Researcher: HypC, a bacterial hydrogenase expression/formation protein, has charged and greasy side chains mingled across its strands, loops and helices. An antibody Fv must cover the greasy ones while giving every polar group it buries a partner to replace water.

The HypC sequence is: MCLAVPGKIIKINKDIATVDFGGVETKVGLHLVDSPKVGDWVISHAGMAIHKMTECEARKVFRAFEGKV

The starting Fv is: VH: EVQLVESGGGLVQPGGSLRLSCAASGFTFSNSYMVWVRQAPGKGLEWVAFIWFDGSQKYYADTMKGRFTISRDNSKNTLYLQMNSLRAEDTAVYYCTRGNYFKSNLDVWGQGTLVTVSS VL: DIQMTQSPSSLSASVGDRVTITCSASSSIHSAYWYQQKPGKSPKPWIYRTSNLQSGVPSRFSGSGSGTDFTLTISSLQPEDFATYYCQHRKNYKATFGQGTKVEIK

The two are predicted to dock like this:
């Protein structure tokens, strides 16, 4: 199951990103998110990015998940 | 303090089996993917196996060819490596490692446990 | 599968020397990752995403590179830098290490 956890966009070719999930790179479709760019973080579902966020926001998601803010 | 402690290594004959354990403490285990890395005496590092946060995704080096099984029990904060059909070339120190999700590296390593496969 | 080839496999240098270790990937990778291992000890994370120093790593270390060619540089070698250095790629779930470069101080 991929993925309530955010991954970092490290490369874009047209509407397909290479997304880094903590050291595991995966191809993810981008046409459901607005203005994606390298360095953005995304949550994906079924091979598609569905939500975009900053690294700061992604870190907050992980810290809240660990019981930290 | 973040800590990983491996156990279960020892001397075993070819064709035998061992189960390695890795006890994790000082962090939320279920929020980290885990990796086994081994090192034969006097040799370099070799990636062995990977397991996702919830155990849903597992990957192995080709040289393990169905002989090794990685697993985890998030309720016990423990990572496992079941090793079957052991061969002399499996002799190595086996390291438990934690993936760092944001740095994308292996940021915590245990001290390792020695597996010796010899007749 | 992507192979990582380190050069040199070993070297000796004097305290204060500039030391460069290279890592060549068999096909293009996004980033290289470096680990330091001292004899009898577990590896430590050293440099991540090509150029970022792990916390506690002295500023005399640096990393650079892109595509297939990556380097780790020590600007002024110190006695405590005696170790073996490994590079790694992190493309896909199968991530392999270079064979290591042993650094010895004369």

Modeller: All structures and binding changes here are computed predictions, not measurements. Numbering runs sequentially along each chain. Binder residues carry VH or VL, and unlabelled residues belong to HypC. The starting Fv, our initial working design, has no dependable pose.

Researcher: Would you classify VH S104G/VL N92E as affinity-enhancing, affinity-reducing or neutral?

Modeller: Neutral, by prediction, so the working design stays. The edits remove a hydroxyl from CDR-H3 and add a negative charge to CDR-L3, but with no reliable pose before or after, there are no contacts to interpret.

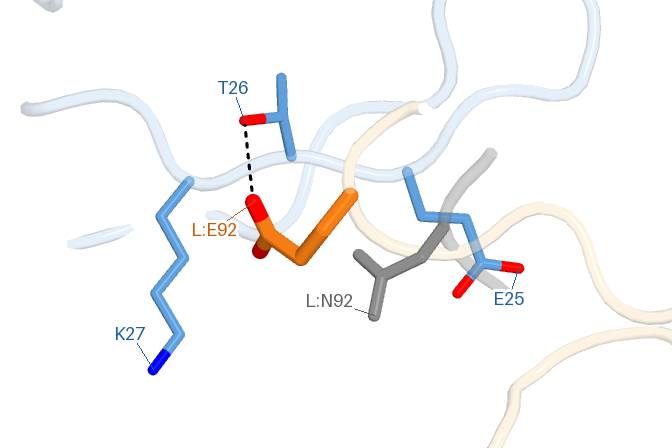
VL N92E beside Glu25, Thr26 and Lys27, with the old side chain gray, the new one orange and target residues blue. Dashes in these pictures mark polar contacts in a single prediction; a bond that most other predictions lack is treated as absent in the text.

Researcher: Following VL S31N/K91F, how does the binder compare with the working design?

Modeller: It is predicted to bind better and becomes the working design. A pose emerges, with VL Asn31 of CDR-L1 grazing Ile10 and VL Phe91 of CDR-L3 grazing Glu25. A ring is easier to bury than a charged lysine, which may help, but such light contacts cannot show which edit matters.

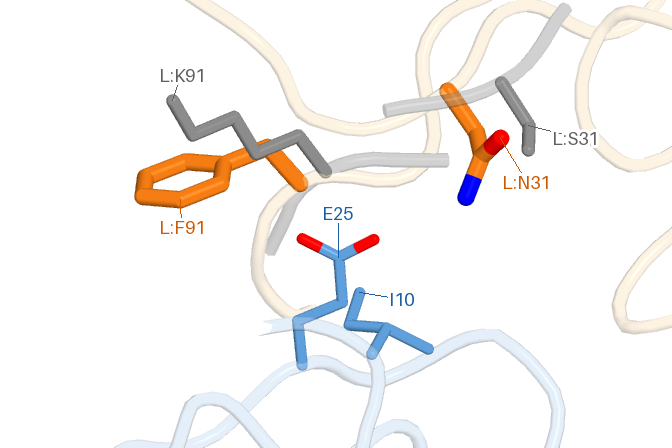
VL S31N/K91F with Ile10 and Glu25.

Researcher: How does VL R90S/N92E fare against that?

Modeller: Worse in the model, and it is dropped. VL Arg90 in CDR-L3 lies against Gly23 and hydrogen-bonds to its backbone, while VL Asn92 only brushes Val24 and Glu25. The variant has no settled pose. Serine cannot match arginine's reach, so this particular arrangement may lose an anchor.

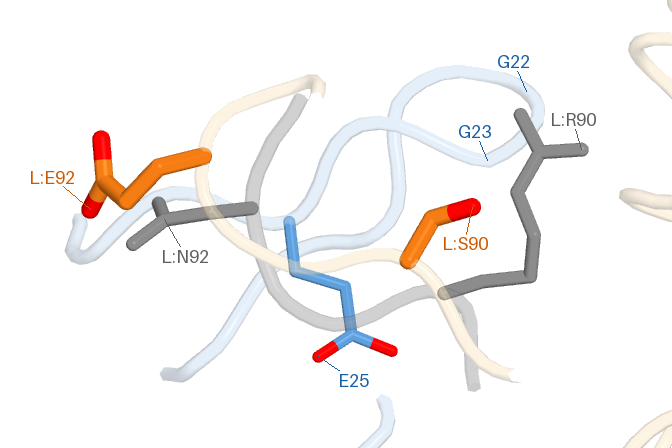
VL R90S/N92E laid onto the earlier pose, with Gly22, Gly23 and Glu25.

Researcher: How would you classify VH S104G/VL A95L?

Modeller: Affinity-reducing, as computed, so we leave it. VH Ser104 hydrogen-bonds to Asp20 and the Gly23 backbone and rests on Gly22, whereas VL Ala95 in CDR-L3 has no lasting contact. The pose becomes uncertain, perhaps because the hydroxyl is gone and nothing here compensates.

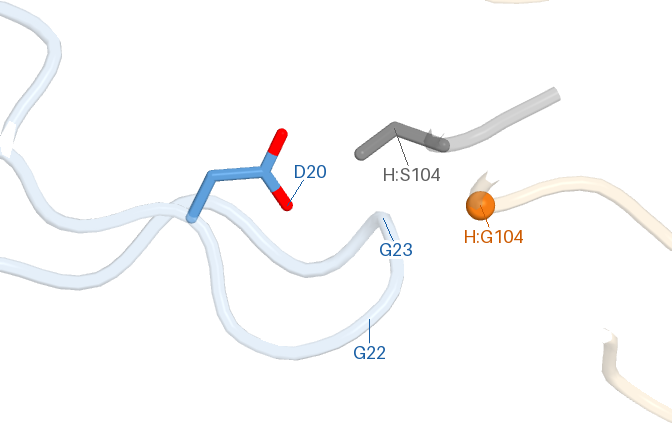
VH S104G with Asp20, Gly22 and Gly23.

Researcher: After VH F50N/VL Y33N, how does binding compare?

Modeller: It is predicted to be far worse, with no reliable pose, and we keep neither edit. VH Phe50 in CDR-H2 covers Val24, and VL Tyr33 in CDR-L1 just reaches Asp20. Small polar amides are poor substitutes for rings, particularly against a valine, though either edit could be responsible.

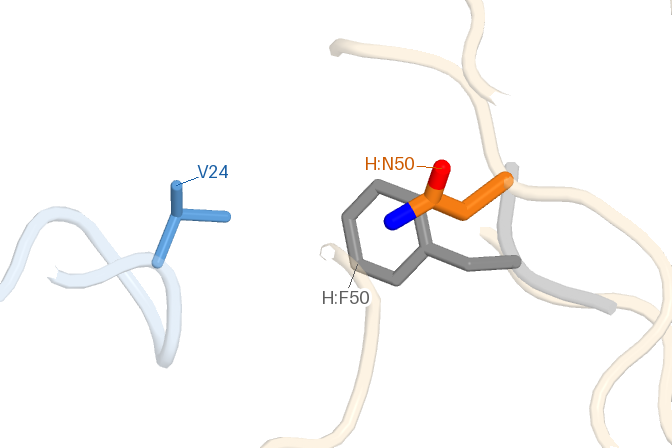
VH F50N with Val24.

Researcher: How does VH S104G/VL R90S fare?

Modeller: Far better in the prediction, making it the working design. The pose shifts. VH Gly104 gives up the serine's hydrogen bonds and only skims Gly22 and Gly23. VL Ser90 leaves the arginine's place on Gly23, sits against Val24 and pairs backbone to backbone with Glu25. The backbones of VL His30 and VL Asn31 now hydrogen-bond to Glu25 too, and VL His89 packs against it. The cost is the packing of VH Tyr33 on Gly22, VH Phe53 on Phe62 and VH Gln57 on Met1.

Each edit has already appeared, with a different partner, in a poorer variant. Both old side chains hold Gly23, so I infer that removing them together lets the Fv resettle along the strand carrying Glu25.

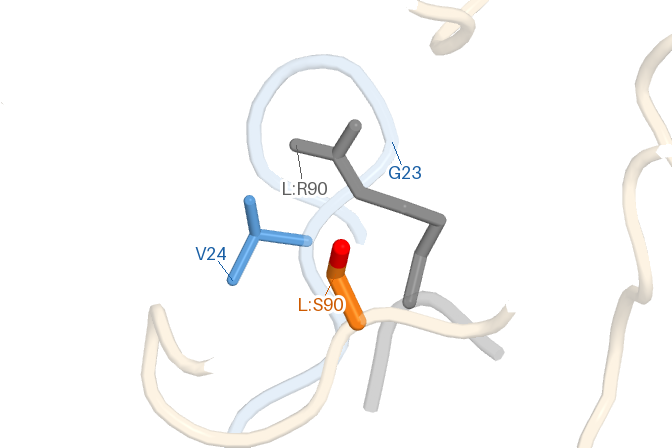
VL R90S with Gly23 and Val24, the old binder laid onto the new pose.

Researcher: Where would you class VL I29Y/H30I?

Modeller: As affinity-reducing in the model, so it is set aside. In CDR-L1, VL Tyr29 packs on Glu25, which the isoleucine hardly reaches. VL Ile30 keeps the histidine's Ile10 contact and backbone bond to Glu25, and adds packing on Lys11 and Glu25. However, VL His89 loses Glu25. Hydrophobic bulk around a carboxylate may be unwelcome even when it adds contact.

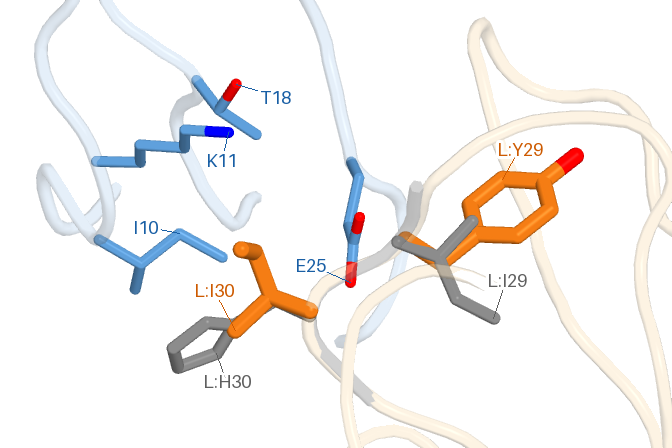
VL I29Y/H30I with Ile10, Lys11, Thr18 and Glu25.

Researcher: With VH F102Y/VL S90D, how does the binder compare?

Modeller: Its expected binding is far worse, the pose is unresolved, and the working design stands. VH Phe102 in CDR-H3 lies on the helix at Phe62 and Glu66, and tyrosine adds a hydroxyl there. Aspartate at VL 90 brings a negative charge where serine meets Val24 and the backbone of acidic Glu25, plausibly a poor match.

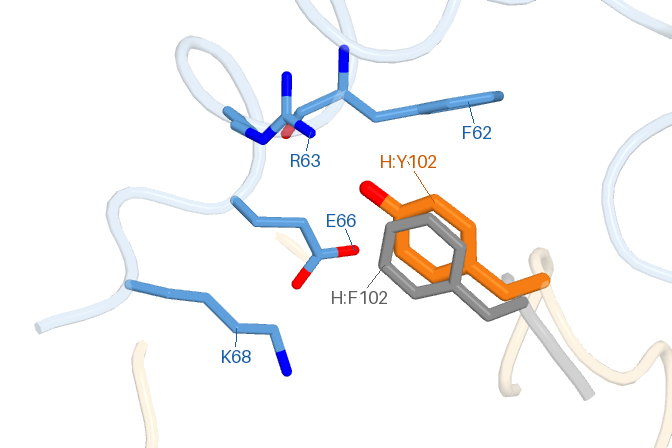
VH F102Y laid onto the earlier pose, with Phe62, Arg63, Glu66 and Lys68.

Researcher: How does VH Y101D/F102A do?

Modeller: Far worse, by prediction, and it is discarded. VH Tyr101 nestles among Val5, Phe21, Gly22 and Phe62 and hydrogen-bonds to the Pro6 backbone, with VH Phe102 on the helix alongside. Offering this largely greasy patch a carboxylate and a methyl in place of rings probably explains why no dependable pose remains.

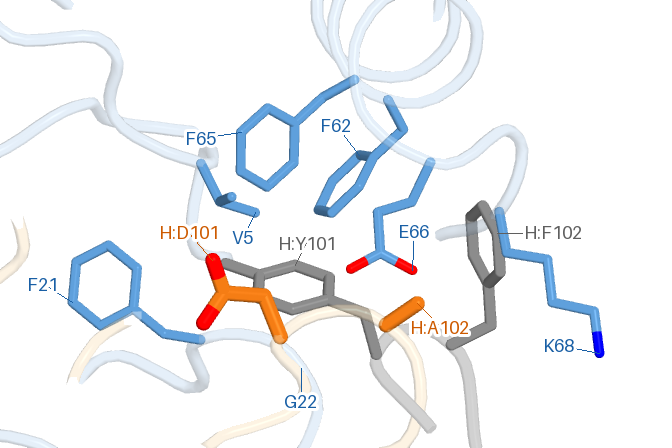
VH Y101D/F102A with Val5, Phe21, Gly22, Phe62, Phe65, Glu66 and Lys68.

Researcher: Is VH G104S/VL F91S enhancing, reducing or neutral?

Modeller: Strongly affinity-reducing, as computed, so it goes no further. VL Ser91 loses the phenylalanine's packing on Glu25 and Lys27, while VH Ser104 regains its bonds to Asp20 and Gly23. The pose shifts, bringing VH Tyr33 against Gly22, VH Phe53 against Phe62 and VH Phe102 against Trp41, but VL His30, VL Asn31 and VL His89 all lose their hold on Glu25. That suggests the grip on Glu25 is worth more than what replaces it.

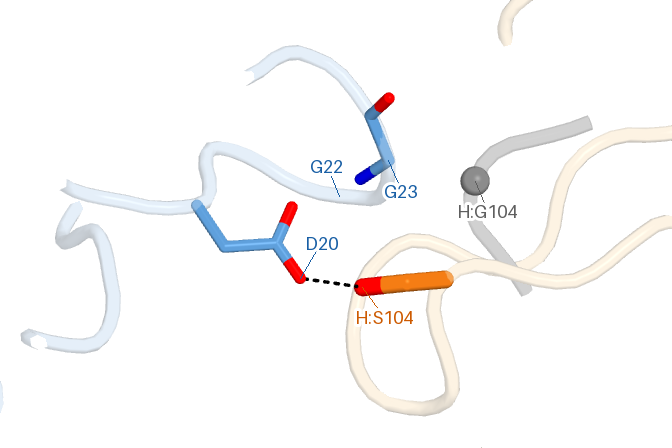
VH G104S with Asp20, Gly22 and Gly23.

Researcher: Following VH Y33R/F102Y, how does binding compare?

Modeller: It is modelled as worse, and we pass it over. VH Arg33 in CDR-H1 keeps the tyrosine's bond to the Gly22 backbone, and VH Trp52 gains Leu3. VH Tyr102 still meets Glu66 but loses Phe62, and that lost aromatic contact may contribute. The pose survives this time, hinting that VL S90D adds to the trouble in the earlier VH F102Y variant.

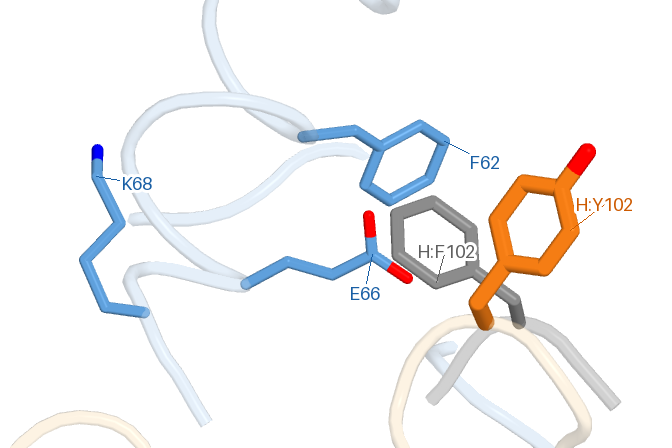
VH F102Y with Phe62, Glu66 and Lys68.

Researcher: How does VH Y101M/VL Y93V fare?

Modeller: Far worse in the prediction, with no trustworthy pose, so nothing carries forward. Methionine at VH 101 is greasy but lacks tyrosine's flat ring and hydroxyl, while valine at VL 93 shortens a CDR-L3 side chain that rests on Val24. Hydrophobicity alone seems insufficient at one or both positions.

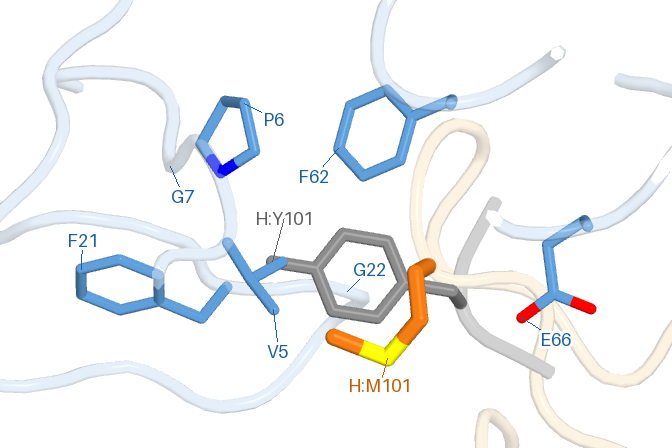
VH Y101M with Val5, Pro6, Gly7, Phe21, Gly22, Phe62 and Glu66.

Researcher: How would you classify VL N92E/A95L?

Modeller: Affinity-enhancing, by prediction, and it becomes the working design. VL Glu92 keeps the asparagine's backbone pairing with Glu25, and also packs on Thr26 and hydrogen-bonds to the Lys27 backbone. VL Leu95, like the alanine, has no steady contact, though VH Phe50 regains Val24. The longer glutamate seems to extend the hold along the strand, but leucine could help indirectly. Neither edit features in an improved variant before the pose shift, so context probably matters.

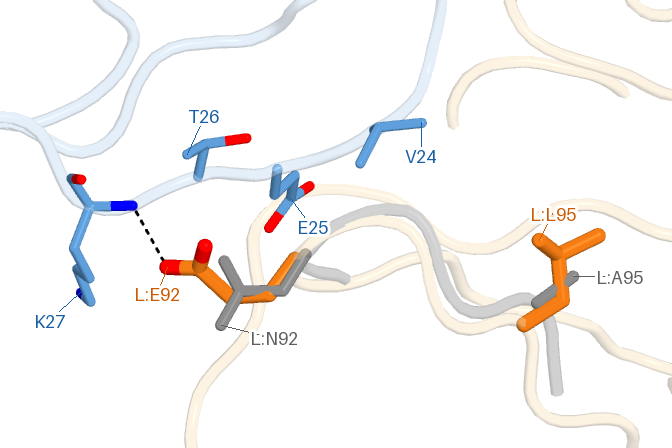
VL N92E/A95L with Val24, Glu25, Thr26 and Lys27.

Researcher: After VL N31R/F91M, how does the binder compare?

Modeller: It is expected to bind worse and is not kept. VL Arg31 retains the backbone bond to Glu25 without forming a salt bridge, and VL His30 gains a further bond to Glu25. VL Met91 keeps Glu25 but loses Lys27, and VH Phe50 slips off Val24. A broad ring may span those long side chains better than methionine does.

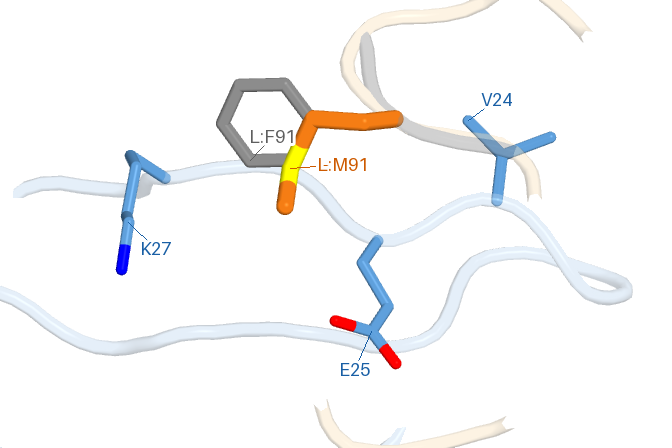
VL F91M with Val24, Glu25 and Lys27.

Researcher: How does VH N31V/G104S do?

Modeller: Far worse in the model, so the working design holds. VH Val31 in CDR-H1 extends the asparagine's Phe65 contact to Glu66 and Val69, and VH Ser30 also reaches Val69. VH Ser104 again bonds to Asp20 and Gly23. Meanwhile VH Phe102 loses Glu66, and VL His30 and VL Asn31 lose their backbone bonds to Glu25. Those bonds vanish in both variants that restore the serine, suggesting it competes with the grip on Glu25.

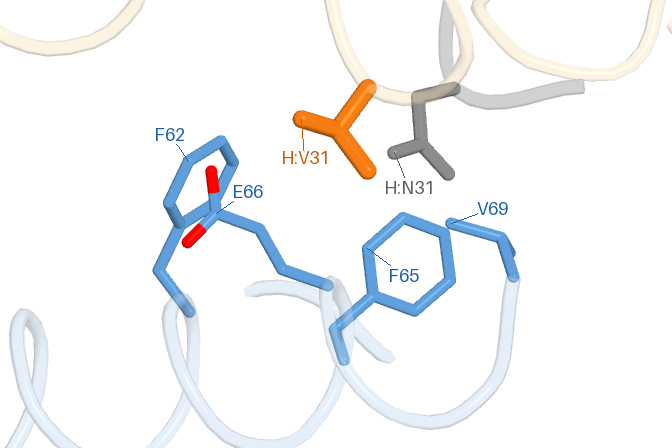
VH N31V with Phe62, Phe65, Glu66 and Val69.

Researcher: Which class does VH Y33N/VL R49K fall into?

Modeller: Affinity-reducing, as computed, and we leave it. VH Asn33 loses the tyrosine's bond to the Gly22 backbone. In CDR-L2, VL Arg49 forms a salt bridge with Asp20, which lysine scarcely touches. The charge is unchanged, so arginine's reach and forked tip probably matter, though either loss could explain the result.

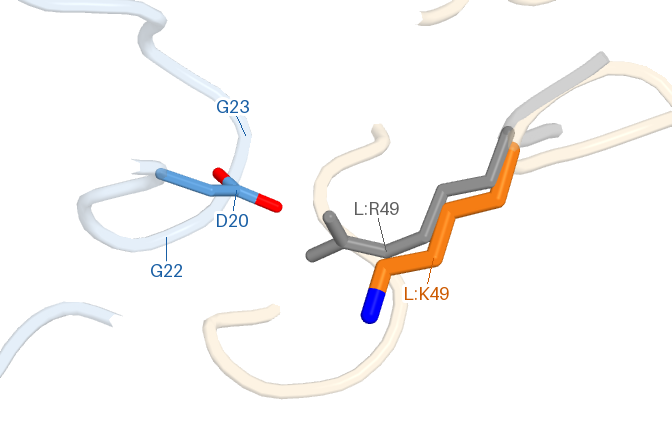
VL R49K with Asp20, Gly22 and Gly23.

Researcher: With VH N31D/Y33L, how does binding compare?

Modeller: It is predicted to be worse, so the working design stays. VH Asp31 still packs on Phe65, but puts a charge against a ring and near acidic Glu66. VH Leu33 only grazes Gly22 and has no side-chain donor for its backbone. Either change could be costly.

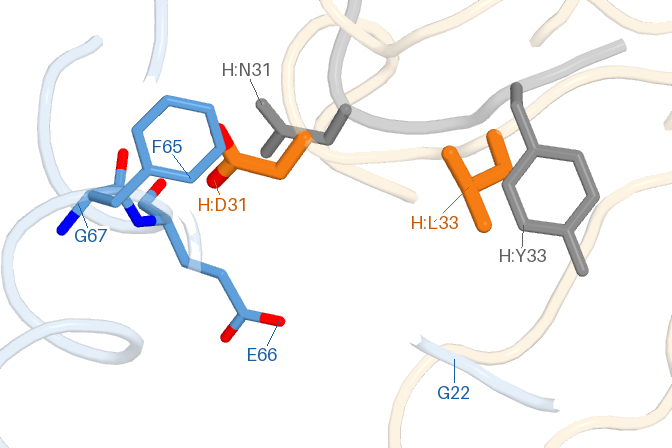
VH N31D/Y33L with Gly22, Phe65, Glu66 and Gly67.

Researcher: Which design is best overall?

Modeller: The one carrying VH S104G and VL S31N/R90S/K91F/N92E/A95L. It is predicted to bind far better than the start, with moderate confidence in its interface.

Its sequence is: VH: EVQLVESGGGLVQPGGSLRLSCAASGFTFSNSYMVWVRQAPGKGLEWVAFIWFDGSQKYYADTMKGRFTISRDNSKNTLYLQMNSLRAEDTAVYYCTRGNYFKGNLDVWGQGTLVTVSS VL: DIQMTQSPSSLSASVGDRVTITCSASSSIHNAYWYQQKPGKSPKPWIYRTSNLQSGVPSRFSGSGSGTDFTLTISSLQPEDFATYYCQHSFEYKLTFGQGTKVEIK

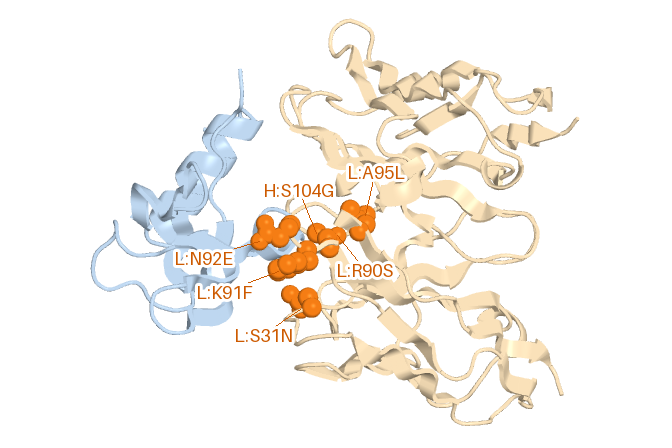
The whole final complex, with HypC pale blue, the Fv pale orange and side chains that differ from the start as orange spheres.

Researcher: What does HypC want from a binder, then?

Modeller: Since the edits come in pairs, individual preferences are inferences. The predictions favor a close hold on the strand from Val24 to Lys27. That means backbone bonds to Glu25 from VL 30, 31, 90 and 92, packing from VL His89, a ring at VL 91 and glutamate at VL 92. Small residues, VL Ser90 and VH Gly104 together, appear to permit this pose.

They also favor aromatics on the greasy surfaces: VH Tyr101 among Val5, Phe21 and Phe62, VH Phe102 and VH Phe53 on the helix, and VH Phe50 and VL Tyr93 on Val24. Long polar side chains suit the Gly22 backbone and Asp20, reached by VH Tyr33 and VL Arg49 respectively.

They disfavor shrinking those rings, placing acids at VH 101 or VL 90, restoring VH Ser104 in this pose, and adding contacts elsewhere at the expense of the hold on Glu25.